# Editing a minibinder against a bacterial phosphatase-domain protein

The target was the tyrosine specific protein phosphatases domain-containing protein from Levilinea saccharolytica.

Target sequence: MLAGPHPGSQDPTVTDQQLHALLDCGVRSILNLQEAAEMDQADPPYAPYWLRLQELTDARGLAFRWQRHPIPDYTAPTPQDMRRILDALDGALASEGAVYLHCWGGVGRTGTVVGCFLARRGLAVGEEALQLLNQLRQVIPNARSAPESEAQIALVRAWPIGA

Starting binder sequence: MTEEEELERMARALSGEDDPDDIRVIAFVPYPDDDESEKTVAAYRRRFLEIARAAVAILREWRRRRR

Here is the predicted structure of the unmutated complex.
């Protein structure tokens, strides 16, 4: 699984480069954690990258699955909504190809989901899940600590092993 | 190993294929608004491969310590 920021630019040429790079890495499923209207206030506007992604995957003859699992920015999902997201992530990972998980910045909401996923998979739990999450991010130069809000950190810290 | 061969191997690892240790590779890619980075397919691919290799090393070390 790859995790990161919104895979689109205000420059459509850059969006194409980013999307081709994800496809070349074997990404065949995207889980988008952003709300539907989240990008509507941008100036210049963002073109919906998923429309272009569909054109690119059709041209390559690839099956591709794009899903939205919206989390309001700077918030933690409910435990029930997190279980649904983790189930969707497991389903995508059980399918052919790699998964790309993203929000806007790839830090807050994405970090929250990955942190809970580490606990689900039994890799790390509690404070160790937060530690491993941030170790995986240290490969990024000047990476910010993840997740972002206290509610997001608290959800990861509390997430039970195997849940 | 060629870049194309490394890319195919990484794509299989990222999907969970050919992963005998059941290491689900979890790799965080950089924020795409980095103004100093080259914004081409080749540059993004190379960056993602480098990060995925580092993530595999971290996850293997983490699992080894917990055995």
């Amino acid at each position: 699984m790859l995790a990161g920021p919104h895979p689109g630019s205000q420059d459509p040429t850059v969006t194409d480069q980013q999307l081709h790079a994800l496809l070349d890495c074997g990404v065949r499923s995207i889980l988008n954690l952003q709300e539907a209207a989240e990008m509507d206030q941008a100036d210049p506007p963002y073109a919906p990258y998923w429309l272009r992604l569909q054109e690119l995957t059709d041209a390559r003859g690839l099956a591709f699955r794009w899903q939205r699992h919206p989390i309001p920015d700077y918030t933690a999902p409910t435990p029930q909504d997190m279980r649904r997201i983790l189930d969707a992530l497991d389903g995508a990972l059980a399918s052919e190809g790699a998964v790309y998980l993203h929000c806007w910045g790839g830090v807050g909401r994405t970090g929250t989901v990955v942190g809970c996923f580490l606990a689900r998979r039994g890799l790390a739990v509690g404070e160790e899940a937060l530690q491993l999450l941030n170790q995986l991010r240290q490969v990024i130069p000047n990476a910010r600590s993840a997740p972002e809000s206290e509610a997001q950190i608290a959800l990861v810290r509390a997430w039970p092993i195997g849940a | 190993m060629t870049e194309e061969e490394e890319l195919e191997r990484m794509a299989r690892a990222l999907s969970g294929e050919d992963d005998p240790d059941d290491i689900r590779v979890i790799a965080f890619v950089p924020y795409p608004d980095d103004d100093e980075s080259e914004k081409t397919v080749a540059a993004y691919r190379r960056r993602f491969l480098e990060i995925a290799r580092a993530a595999v090393a971290i996850l293997r070390e983490w699992r080894r310590r917990r055995r």

All structures and outcomes here were computed predictions, and none was tested by experiment.

## The binder's loops and first helix

Round 1 changed P to G at position 30, in a binder loop where proline rested on target I140. Swapping in glycine was predicted to leave an about equally good binder. G30 only grazed target P5 and I140, suggesting that the proline contact contributed little.

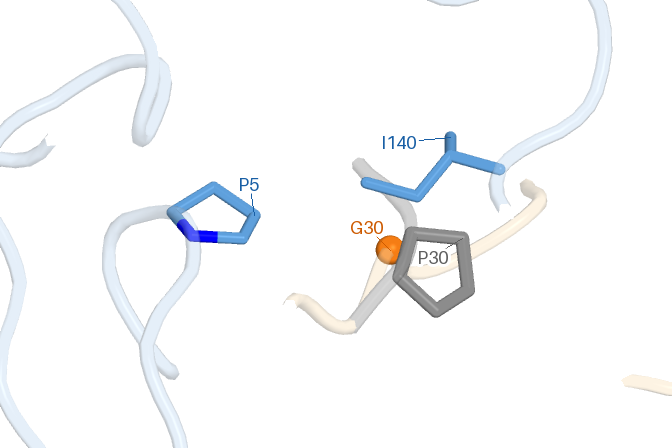
P to G at position 30, with the old side chain gray, the new residue orange, and target P5 and I140 blue. In every panel, a dashed line is a polar contact in that particular model; the description keeps to bonds found in a majority of the models.

Round 2 changed K to R at position 39, a loop site touching target V14. Seemingly, the variant's computed affinity matched that of the best design so far. R39 left V14 and its backbone hydrogen-bonded to target Q17, while binder V41 lost its bond to Q17, so the exchange may have been even.

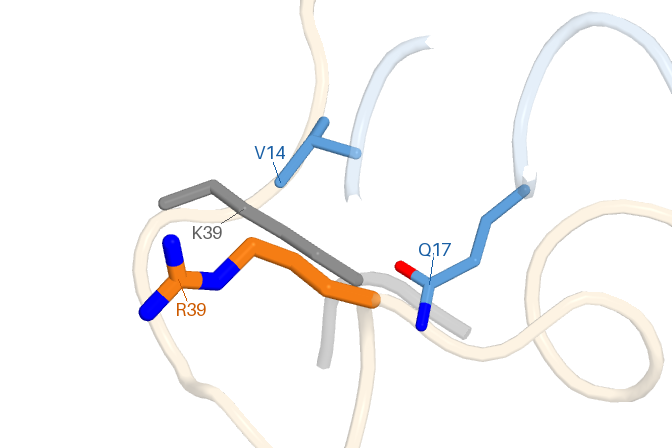
K to R at position 39, with target V14 and Q17.

Round 3 changed L to I at position 14, in the first helix, where leucine touched target L2 and shared a backbone hydrogen bond with target M1. The variant was predicted to bind about as well. I14 kept both contacts and added target A98, so either aliphatic shape apparently fitted.

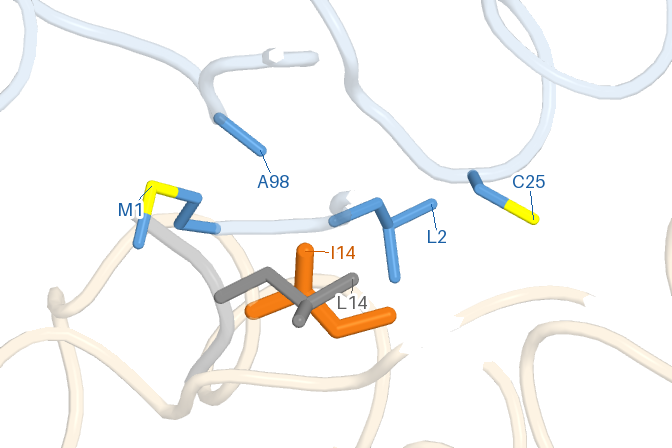
L to I at position 14, with target M1, L2, C25 and A98.

## The binder's second helix and strand

Round 4 changed L to Q at position 59, where the second helix met target L132 and L136. The edit had essentially no effect on predicted binding. Q59 kept L136 and traded L132 for target L123, its methylene groups perhaps replacing some of leucine's nonpolar surface.

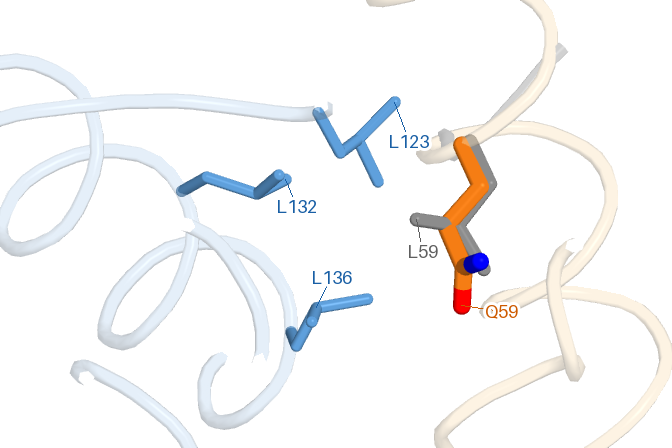
L to Q at position 59, with target L123, L132 and L136.

Round 5 changed I to M at position 58, a helical site lying against target Q135 and L136. With methionine, the modelled complex seemed just as tightly bound. M58 reached the same partners, probably because its flexible, nonpolar chain could cover the same surface.

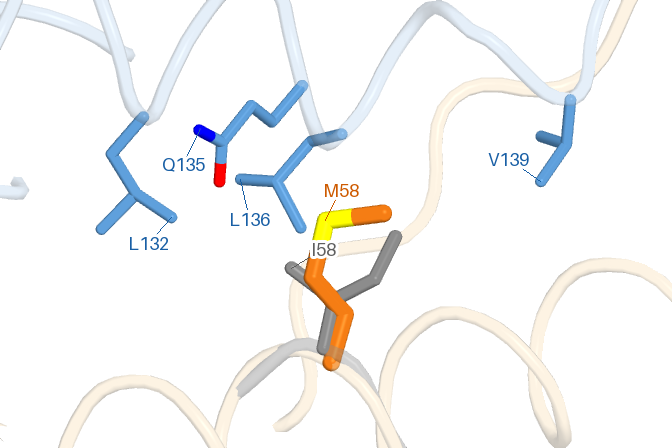
I to M at position 58, with target L132, Q135, L136 and V139.

Round 6 combined F to H at position 28 with I to V at position 58. F28, on the binder's strand, nestled among target A3, V114, L133, L136 and R137, while I58 met Q135 and L136. Carrying both edits, the binder was predicted to bind like the best design so far. V58 kept its partners, and H28 lost only A3 and L133. A flat ring may have sufficed, perhaps helped by new contacts from binder I26 to target V114 and L118.

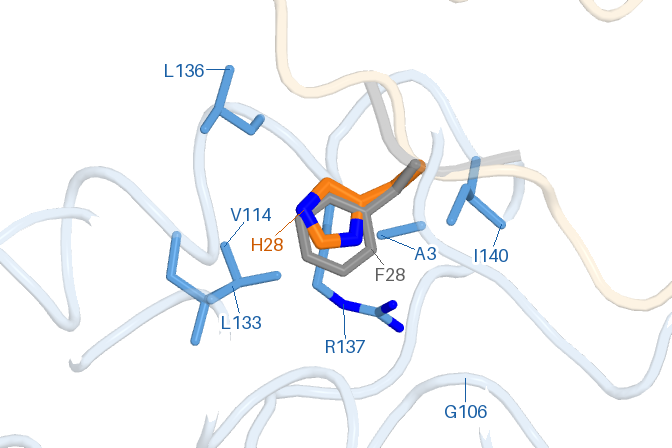
F to H at position 28, with target residues including V114, L133, L136 and R137.

Round 7 changed I to L at position 58, again beside target Q135 and L136. Swapping in leucine was expected to leave an equally good binder. L58 held both contacts, suggesting that this site accepted nonpolar side chains of several shapes.

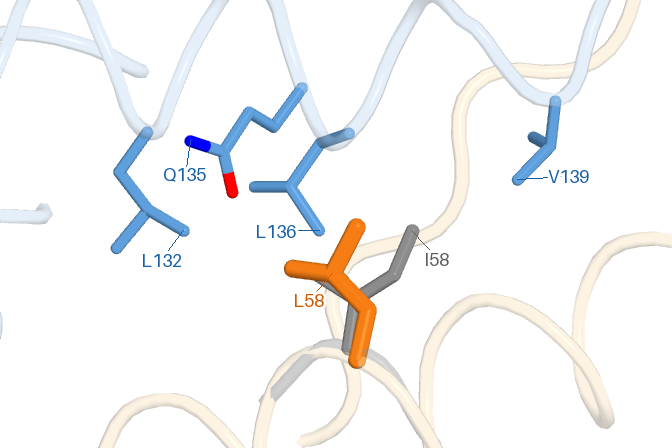
I to L at position 58, with target L132, Q135, L136 and V139.

Round 8 changed I to R at position 51, where the second helix touched target V139. The variant's predicted affinity seemed level with that of the best design so far. R51 still lay against V139 and added a hydrogen bond to its backbone, which may merely have replaced one to water.

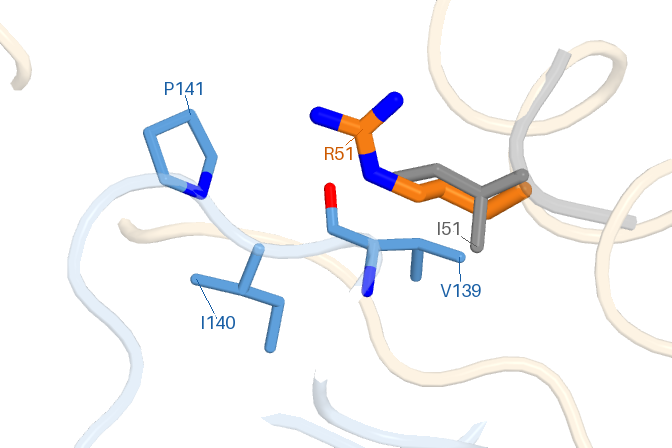
I to R at position 51, with target V139, I140 and P141.

## Around target R121 and L123

Round 9 changed R to E at position 24, in a binder loop that held a positive charge near target R121. The variant was computed to bind about as well. E24 lay against R121 and formed a salt bridge. Removing a repulsion would usually be expected to help, but water may have screened these charges.

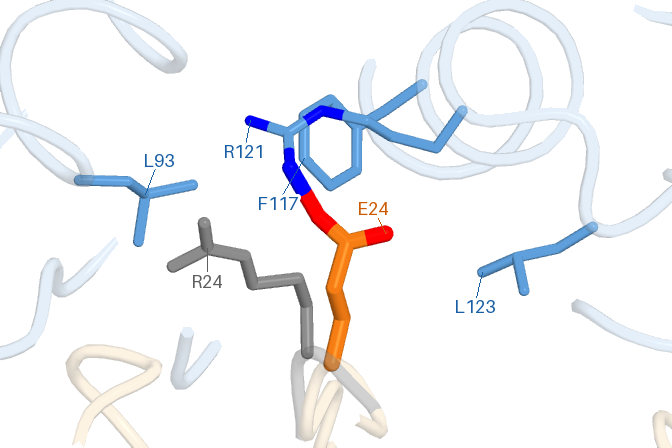
R to E at position 24, with target L93, F117, R121 and L123.

Round 10 changed R to S at position 63, a second-helix site that only brushed target L123. The edit had no appreciable effect on modelled binding. S63 was similarly peripheral, so there was probably little to lose.

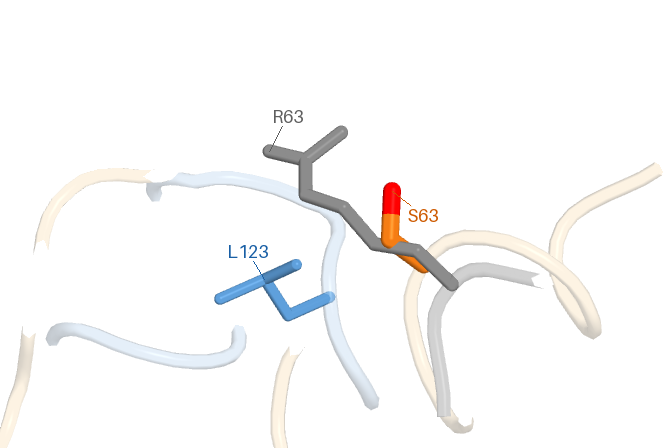
R to S at position 63, with target L123.

Round 11 combined A to F at position 11 with W to Q at position 62. In the first helix, A11 skimmed target C25 and G26. In the second, W62 hydrogen-bonded to the backbone of target L123 and covered A124, E128, L132 and Q135. With both edits, the predicted complex seemed about as tightly bound. F11 settled onto C25 and G26, while Q62 kept the L123 bond and L132 contact, hydrogen-bonded to E128, and lost A124 and Q135. Gains and losses may have cancelled, though neither edit was tried alone. The starting sequence remained the best design so far.

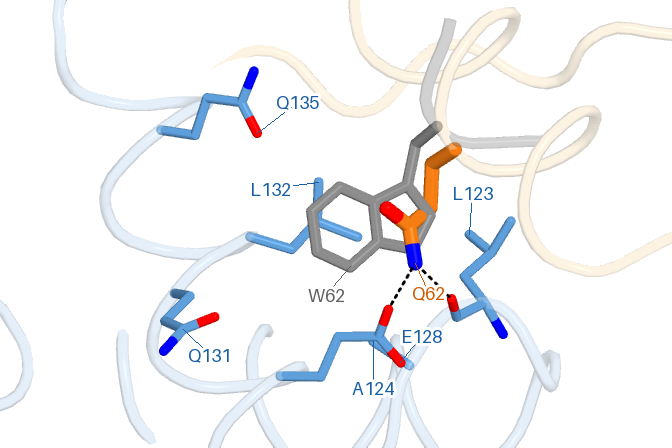
W to Q at position 62, with target L123, A124, E128, Q131, L132 and Q135.

## The binder's strand, its flanking loops and the second helix

Round 12 combined Y to F at position 31 with A to S at position 55. Y31, in the loop after the strand, touched target P5, and A55, in the second helix, scarcely reached target L136. Carrying both edits, the binder was predicted to bind better than the best design so far, and both were carried forward.

F31 now contacted target P5, P7, Q18, L22 and Y100, whereas S55 only grazed target L136 and V139. Elsewhere, binder D33 gained a hydrogen bond to target S9. Burying a hydroxyl without a partner is costly, so removing it plausibly let the ring enter this largely nonpolar pocket. Because the edits came together, neither could be credited alone.

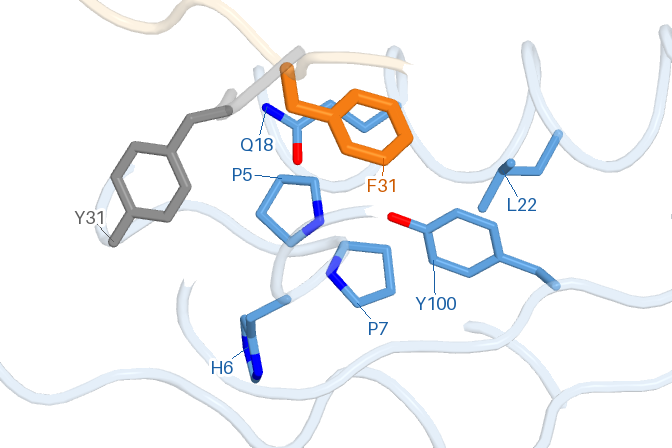
Y to F at position 31, with the old binder laid onto the new pose, beside target P5, H6, P7, Q18, L22 and Y100.

Round 13 combined F to Q at position 28 with V to H at position 41. F28 sat among target A3, V114, L133, L136 and R137. V41, in the second helix, touched target Q17, H20 and A21, with a backbone hydrogen bond to Q17. Swapping in the pair was predicted to leave a weaker binder, and it was dropped.

H41 preserved valine's contacts. Q28 hydrogen-bonded to R137 and the L133 backbone but lost A3, V114 and L136. Since histidine had been tolerated at position 28, losing the ring and its packing seemed a likelier cause than polarity alone, although H41 could have contributed.

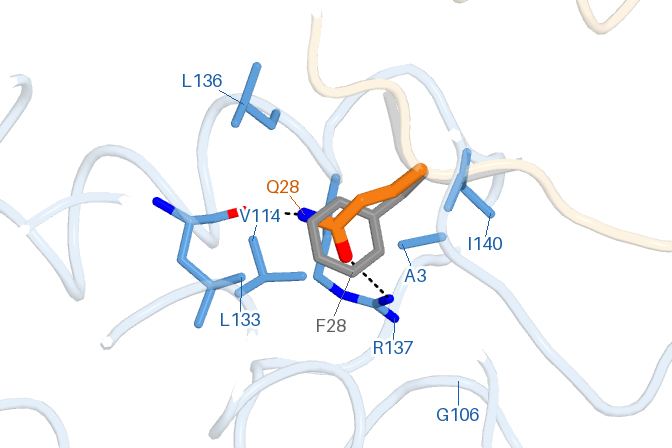
F to Q at position 28, with target residues including A3, V114, L133, L136 and R137.

Round 14 changed I to E at position 51, against target V139. Seemingly, the variant's computed affinity equalled that of the best design so far. E51 retained the contact. With arginine also tolerated, charge apparently mattered little here.

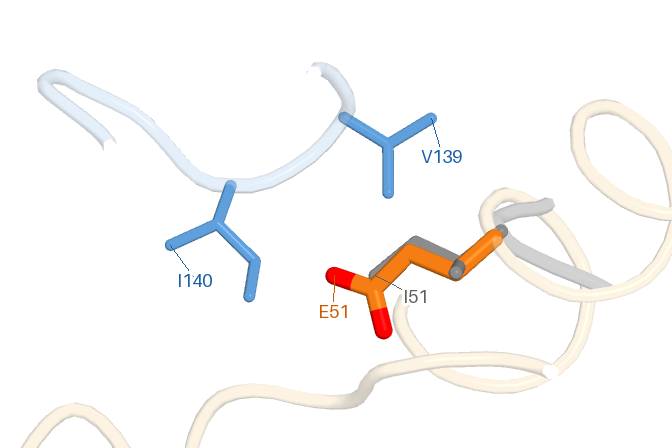
I to E at position 51, with target V139 and I140.

Round 15 combined F to W at position 31 with I to A at position 51. F31 occupied the pocket of target P5, P7, Q18, L22 and Y100, and I51 touched target V139. The variant was predicted to bind about as well and was not kept. W31 retained the pocket contacts and hydrogen-bonded to Y100 and the P5 backbone, while A51 almost lost V139. Both edits may have been neutral, or one may have offset the other.

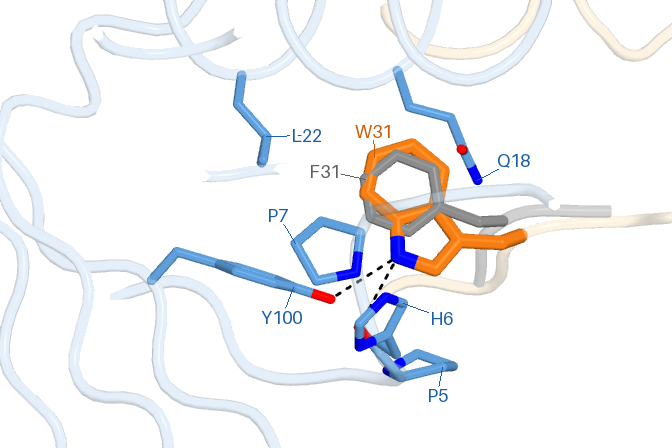
F to W at position 31, with target P5, H6, P7, Q18, L22 and Y100.

Round 16 changed V to P at position 25, just before the strand, where valine shared a backbone hydrogen bond with target M1. The edit improved predicted binding and was kept. P25 preserved that bond without adding a partner, so its own contacts did not explain the gain. Binder R24 was no longer near target R121, but reversing that charge had not helped earlier, and hydrogen bonds from binder L14 and D33 disappeared. Proline restricts backbone rotation, and it may have held the loop in a shape suited to strand pairing.

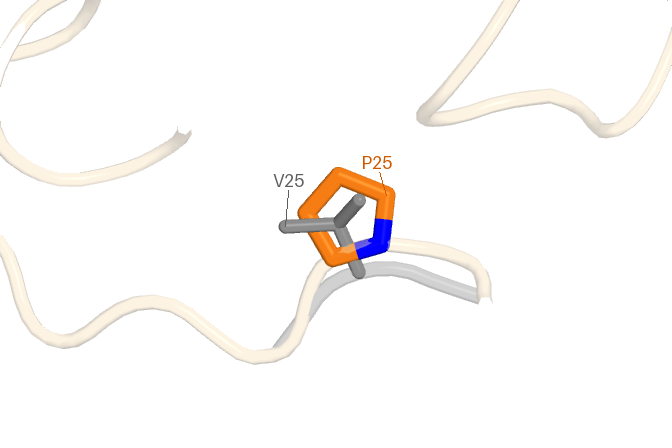
V to P at position 25, with no target residue close enough to be drawn.

## What the target favored

The overall best design carried Y to F at position 31, A to S at position 55 and V to P at position 25. It was predicted to bind far better than the start, with a confidently modelled interface.

Final binder sequence: MTEEEELERMARALSGEDDPDDIRPIAFVPFPDDDESEKTVAAYRRRFLEIARASVAILREWRRRRR

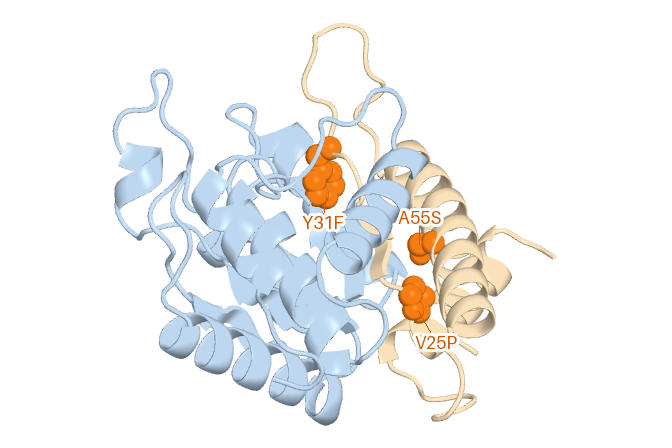
The whole final complex, with the target pale blue, the binder pale orange, and side chains differing from the start as orange spheres.

The predictions favored a binder whose backbone at positions 25, 27 and 29 paired with target M1 and A3, with proline leading into the strand. Two rings appeared central: one at position 28 against target V114, L136 and R137, and one at position 31 in the pocket around target P5, L22 and Y100. Phenylalanine suited both, while histidine at 28 and tryptophan at 31 were tolerated within paired edits.

The second helix supplied broad support. Binder V41, Y44, R45 and F48 covered the target helix from Q17 to C25, and I58, L59 and W62 met the one bearing L132 and L136. Binder R45 and R66 formed salt bridges with target D24 and E128, although neither was varied. Position 58 accepted several nonpolar side chains, and position 51 accepted either charge.

The predictions argued against glutamine at 28 together with histidine at 41, most plausibly because ring packing was traded for hydrogen bonds. They also gave little reason to add polar contacts at positions 24 or 51, where a new salt bridge or hydrogen bond left predicted binding about the same.